The target was a PAAR domain-containing protein. Its binding site lay across loops that combined glycines and hydrophobic side chains with positively charged ones.

Target sequence: MAGIARVNVDSAGGVITGALAPKVRVNGAPIAVVGATVAPHGQYQHAAPVMVQGSSKVRAGGLPVCRAGDEASCGHVASGSDTVSAA

The binder was an antibody Fv with a heavy chain (HC) and a light chain (LC), starting from: VH: QVQLQQSGPRLVRPSQTLSLTCAISGDSITSGLNTLSWIRQSPSRGLEWLGRTILLKRPINDYAVSVKSRITVNPDTSRNQFTLQLNSVTPEDTALYYCARTAYLYIPDDPYQEFYWGQGTLVTVSS VL: QSALTQPASVSGSPGQSITISCTGTSSDIGGYYDVNWYQQHPDKAPKVLLYEDSKRPSGVSSRFSGSKSGNTASLTISGLQAEDQADYHCSSETSEDPQVFGGGTKLTVL

All structures and outcomes here were computed, and none was checked by experiment. Numbering runs sequentially along each chain, and residues without an HC or LC label belong to the target.

In the starting model, HC Leu33, HC Ile54 and HC Tyr104 gathered around Leu63, while CDR-H3 also reached Ala19, Leu20 and Pro22. Each step was made on, and compared with, the best design so far, called the parent.

Step 1 changed HC Leu33 to Ile, HC Arg58 to Ile and LC Pro98 to Lys, and predicted affinity decreased sharply. HC Leu33 had rested against Gly35 and Leu63, HC Arg58 had formed a salt bridge with Glu71, and LC Pro98 had grazed Arg59. The variant could not be placed reliably, but losing a charge pair while bringing lysine near arginine was plausibly costly.

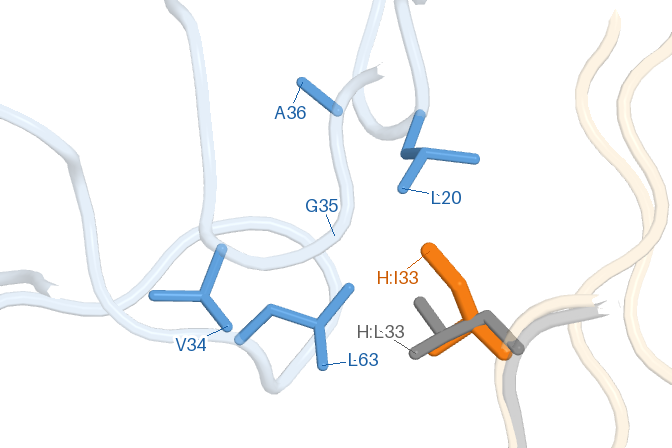
HC Leu33 to Ile, overlaid on the parent's pose, with the old side chain gray, the new one orange and target residues, including Gly35 and Leu63, blue. Dashes in these pictures mark polar contacts in a single prediction; the text goes by what most predictions agree on, which may be fewer bonds.

In step 2, HC Tyr104 to Ser and LC Ser95 to Tyr were predicted to weaken binding greatly. The parent's tyrosine had covered Leu63, and its serine had lightly touched Lys57 and Arg59. No dependable pose emerged, so lost hydrophobic packing and crowding near Arg59 both remained possible causes.

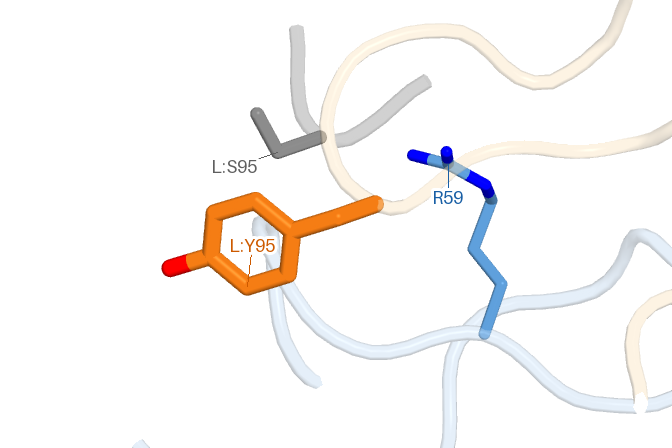
LC Ser95 to Tyr beside target Arg59.

Step 3 combined HC Leu33 to Tyr, HC Ile60 to Tyr and HC Tyr104 to Met, giving a variant predicted to bind far worse. Between them, the original side chains had contacted Val34, Gly35 and Leu63. The new arrangement was uncertain, though aromatic rings may have been too bulky for spaces that held leucine and isoleucine.

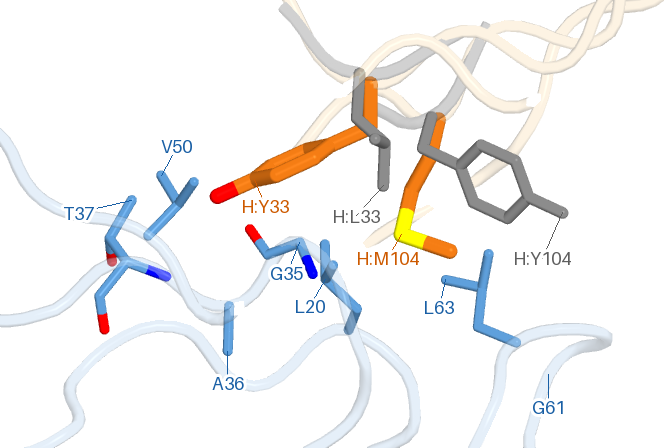
HC Leu33 to Tyr and HC Tyr104 to Met, overlaid on the parent's pose near Gly35, Gly61 and Leu63.

With HC Arg58 to Tyr, LC Glu93 to Arg and LC Ser95 to Glu in step 4, predicted affinity decreased steeply. The replacements removed the charge that had paired with Glu71 and reversed that of LC Glu93, which had hydrogen-bonded to the Gly62 backbone. Either could have mattered, but there was no trustworthy structure to consult.

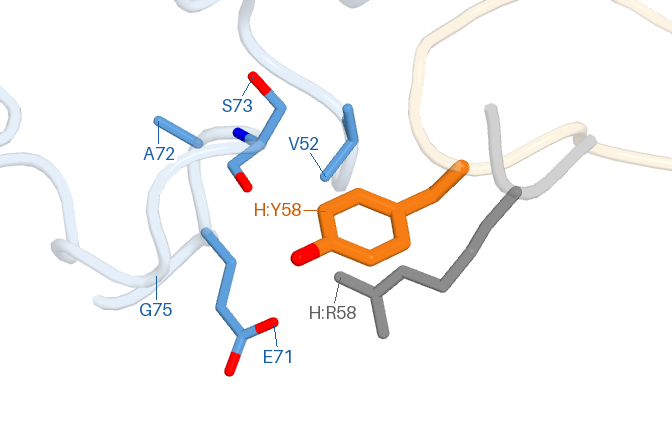
HC Arg58 to Tyr, overlaid on the parent's pose near Val52, Glu71 and Ser73.

Step 5, HC Tyr106 to Glu with LC Thr94 to Ser, was predicted to weaken binding. HC Tyr106 had lain against Ala19 and Leu20, and LC Thr94 had made a backbone hydrogen bond to Arg59. The variant's pose was unresolved. Since serine can in principle keep a backbone bond, a carboxylate beside nonpolar residues seemed the likelier problem.

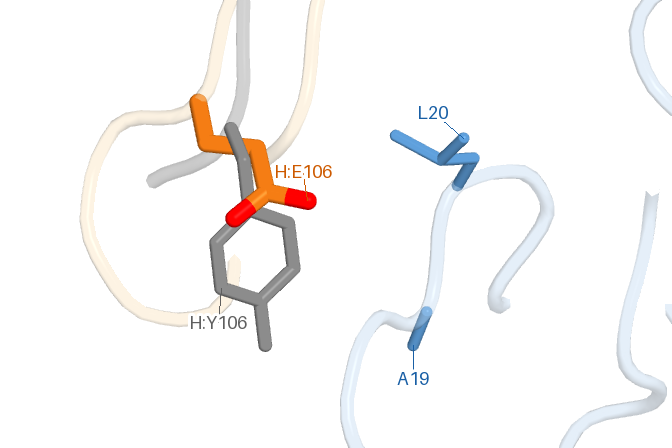
HC Tyr106 to Glu beside target Ala19 and Leu20.

The step 6 variant carried HC Tyr104 to Ile, LC Thr94 to Tyr and LC Ser95 to Glu, and was predicted to bind worse. Isoleucine is hydrophobic but may not have matched the ring's reach toward Leu63, while the larger LC side chains may have disturbed the loop beside Arg59. No reliable pose was available to support either idea.

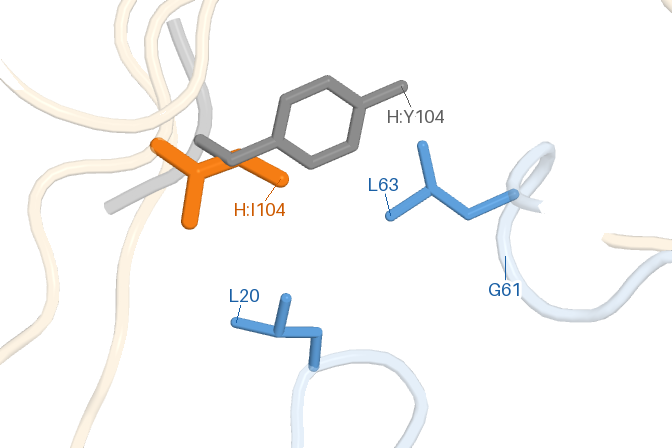
HC Tyr104 to Ile with target Leu20, Gly61 and Leu63.

Step 7 introduced HC Ile54 to Leu, LC Asp34 to Gln and LC Ser95 to Glu, and predicted affinity decreased. HC Ile54 had fitted against Leu63 and Pro64, and LC Asp34 had skimmed Gly61 and Gly62. Altered branching or length can spoil a close fit, although the new contacts were too uncertain to show this.

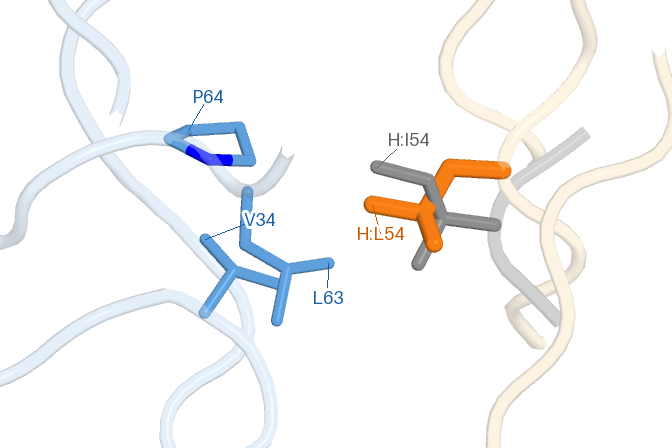
HC Ile54 to Leu among target Val34, Leu63 and Pro64.

In step 8, HC Tyr106 to Leu, HC Asp110 to Thr and LC Ser54 to Asp were predicted to strengthen binding greatly. Leucine settled against Gly18 and Leu20, where tyrosine had met Ala19 and Leu20. HC position 110 had no stable target contact in either form, while the new LC Asp54 just reached Lys23. HC Ile54 lost its contact with Leu63.

A compact nonpolar side chain may have suited the Leu20 patch, and an acid near lysine may have added attraction, but neither was tested alone. This variant became the parent.

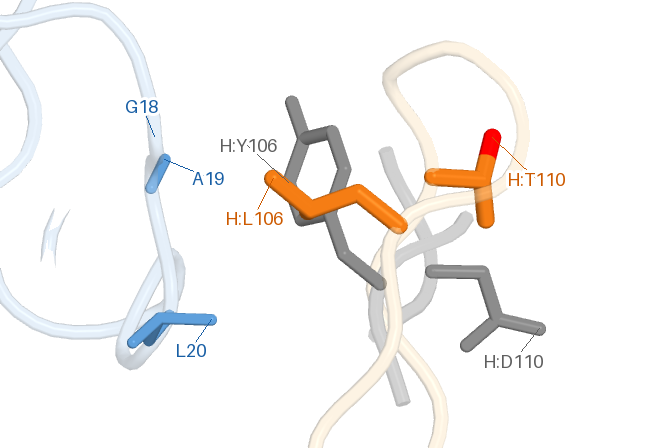
HC Tyr106 to Leu and HC Asp110 to Thr, with target Gly18, Ala19 and Leu20.

Step 9 changed HC Leu33 to Asn, HC Ile107 to Glu and HC Pro111 to Ala, with a large decrease in predicted affinity. HC Leu33 had contacted Gly35 and HC Pro111 had leaned on Pro22, whereas HC Ile107 had no consistent partner. The pose became uncertain, perhaps through reduced nonpolar packing or a less constrained CDR-H3.

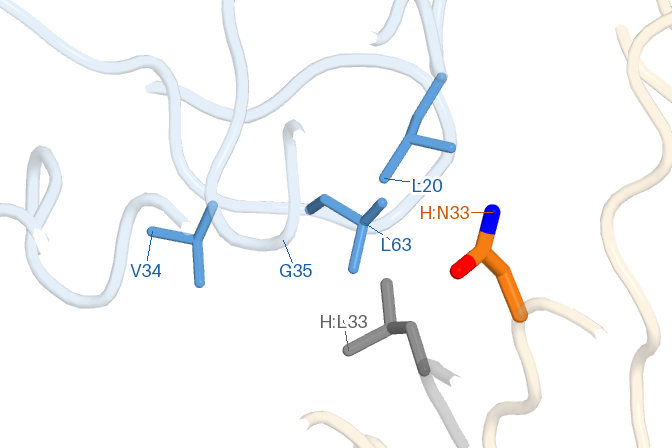
HC Leu33 to Asn near target Val34, Gly35 and Leu63.

HC Ile54 to Trp and HC Leu56 to Tyr, in step 10, gave a design predicted to bind much worse. The parent's residues had rested on Pro64 and on Val34 and Val52, respectively. The variant lacked a credible pose, and one reading was that this surface left little room for large rings on CDR-H2.

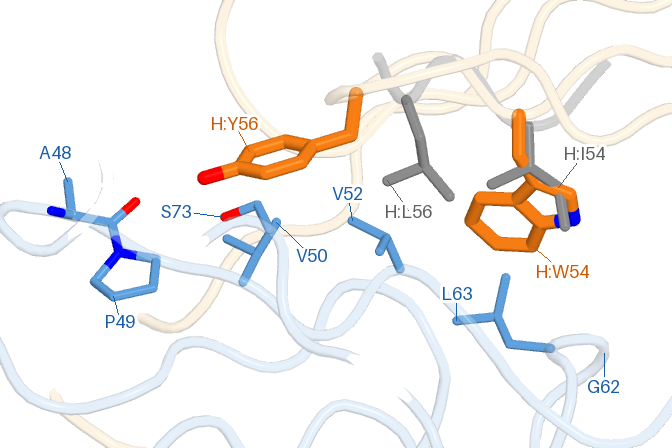
HC Ile54 to Trp and HC Leu56 to Tyr, overlaid on the parent's pose near Val50, Val52 and Leu63.

Step 11 paired HC Asn34 to Ser with LC Lys55 to Asp, and predicted affinity increased. Neither original residue had held a stable target contact, and the serine made none, but LC Asp55 formed a salt bridge with Lys23. HC Tyr104 and LC Asp34 also gained hydrogen bonds to the Gly61 backbone. Exchanging a positive charge for a negative one near Lys23 offered the simplest explanation, although the HC replacement could have helped indirectly. Both were carried forward.

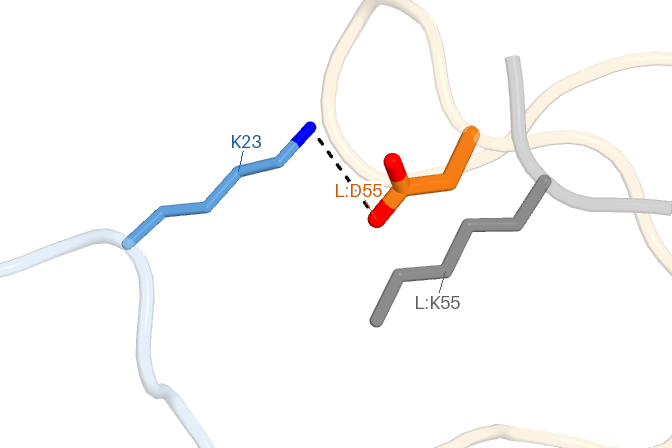
LC Lys55 to Asp beside target Lys23.

In step 12, HC Tyr104 to His, LC Ser95 to Gln and LC Glu96 to Tyr were predicted to weaken binding. Histidine still contacted Leu63 but lost the hydrogen bond to Gly61, probably because it was shorter. LC Gln95 gave up faint contacts with Lys57 and Arg59, and LC Tyr96 brushed Arg59 without the former negative charge. New packing of HC Pro111 against Leu20 apparently did not compensate.

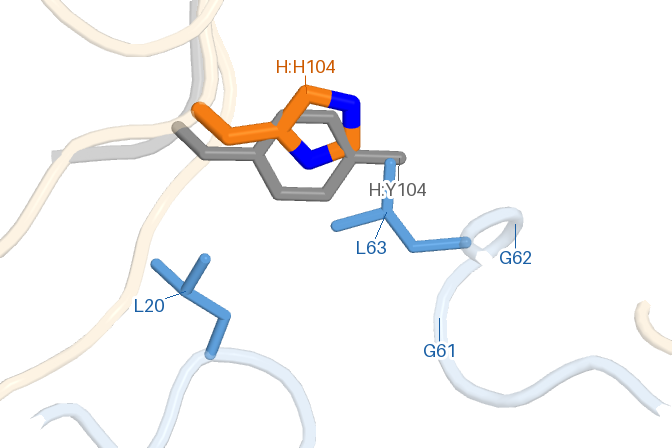
HC Tyr104 to His with target Gly61, Gly62 and Leu63.

Step 13 brought HC Arg52 to His, LC Tyr33 to Phe and LC Asp97 to Leu, and the variant was predicted to bind worse. HC position 52 lost its hydrogen bond to the Gly62 backbone, as did the unchanged LC Glu93. Both replaced LC positions also lost their glancing contact with Arg59. Histidine may have lacked the reach of arginine, though its share of the effect was not isolated.

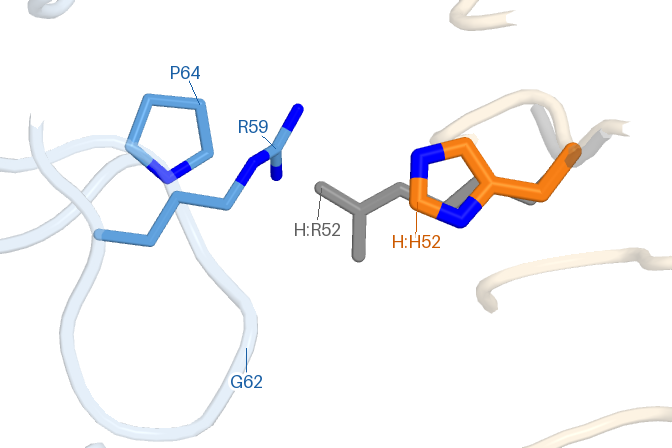
HC Arg52 to His near target Arg59, Gly62 and Pro64.

Step 14, HC Thr35 to Leu with LC Asp54 to Ser, left predicted affinity essentially unchanged. Leucine packed against Leu63, which threonine had only grazed. However, serine gave up the salt bridge that LC Asp54 made with Lys23 in this parent, and LC Asp34 lost its bond to Gly61. The gain and losses may have cancelled, and the parent was kept.

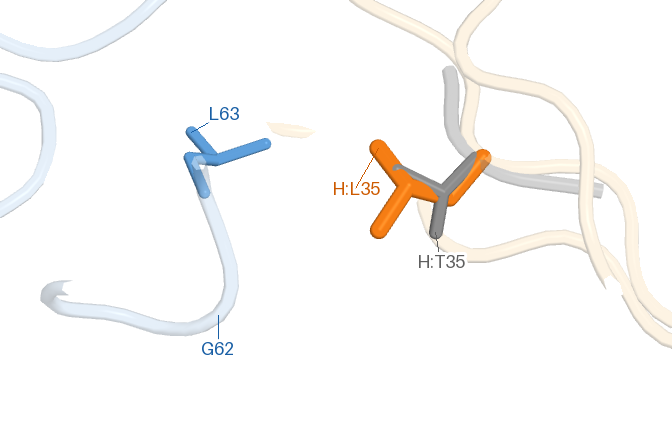
HC Thr35 to Leu beside target Gly62 and Leu63.

In step 15, HC Pro108 to Gly, LC Tyr33 to Asn and LC Asp97 to Glu were predicted to strengthen binding. Their own contacts did not explain this: HC position 108 still had no steady partner, LC Asn33 lost light contacts with Lys57 and Arg59, and LC Glu97 remained at the fringe of Arg59.

Elsewhere, HC Pro111 gained packing against Leu20 and LC Ser95 gained a backbone hydrogen bond to Arg59, while LC Glu93 lost its bond to Gly62. The loops may therefore have settled differently. All three replacements passed into the parent.

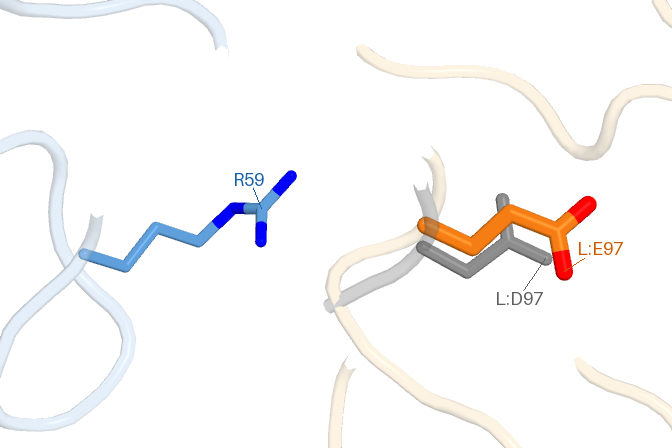
LC Asp97 to Glu beside target Arg59.

Step 16 changed HC Arg52 to Trp, HC Ile54 to Leu and LC Asp54 to Trp, and predicted affinity decreased sharply. HC Arg52 had bonded to the Gly62 backbone despite lying near the like charge of Arg59. HC Ile54 had contacted Leu63 and Pro64, and LC Asp54 had paired with Lys23. The variant could not be positioned with confidence, but added bulk and lost polar contacts probably outweighed any relief of repulsion.

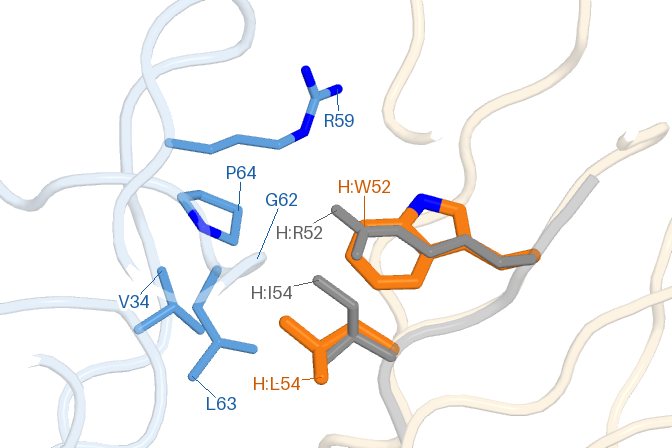
HC Arg52 to Trp and HC Ile54 to Leu, with target Arg59, Gly62, Leu63 and Pro64.

The best design overall was the step 15 variant, which combined the replacements of steps 8, 11 and 15. Its interface was modelled with confidence, and it was predicted to bind far better than the starting design.

Its sequence was: VH: QVQLQQSGPRLVRPSQTLSLTCAISGDSITSGLSTLSWIRQSPSRGLEWLGRTILLKRPINDYAVSVKSRITVNPDTSRNQFTLQLNSVTPEDTALYYCARTAYLLIGDTPYQEFYWGQGTLVTVSS VL: QSALTQPASVSGSPGQSITISCTGTSSDIGGYNDVNWYQQHPDKAPKVLLYEDDDRPSGVSSRFSGSKSGNTASLTISGLQAEDQADYHCSSETSEEPQVFGGGTKLTVL

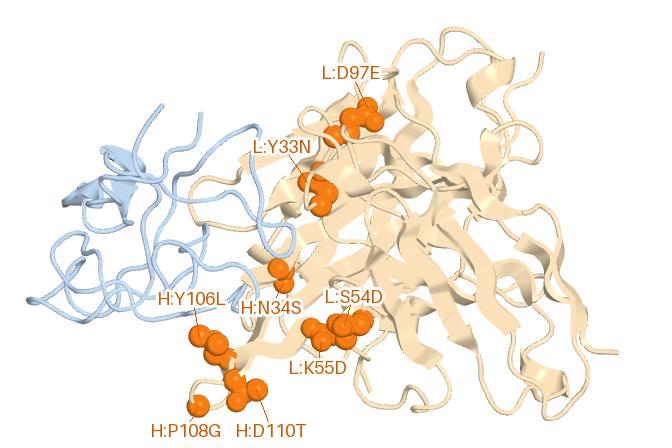
The whole final complex, with the target pale blue, the binder pale orange and side chains that differ from the start as orange spheres.

Against this target, the predictions favored a closely fitted hydrophobic center. HC Leu33, HC Ile54 and HC Tyr104 surrounded Leu63, while HC Leu56 met Val52 and HC Ile60 met Val34. HC Leu106 and HC Pro111 covered the stretch from Gly18 to Pro22. Medium-sized aliphatic side chains suited most of these positions, but HC position 104 appeared to prefer tyrosine, which could both pack and hydrogen-bond.

Around that center, they favored polar partners for exposed backbone, with LC Asp34 at Gly61 and HC Arg52 at Gly62, and acids facing the basic residues, with LC Asp54 and LC Asp55 at Lys23 and LC Glu93 at Arg59. Backbone hydrogen bonds also linked LC Glu52 to Lys23, and LC Thr94 and LC Ser95 to Arg59.

Because replacements always came in groups, the cautions were inferences. The predictions argued against large rings at HC positions 33, 52, 54, 56 and 60, a charge against the Leu20 patch, added positive charge in CDR-L3, and side chains too short to reach the glycine backbones.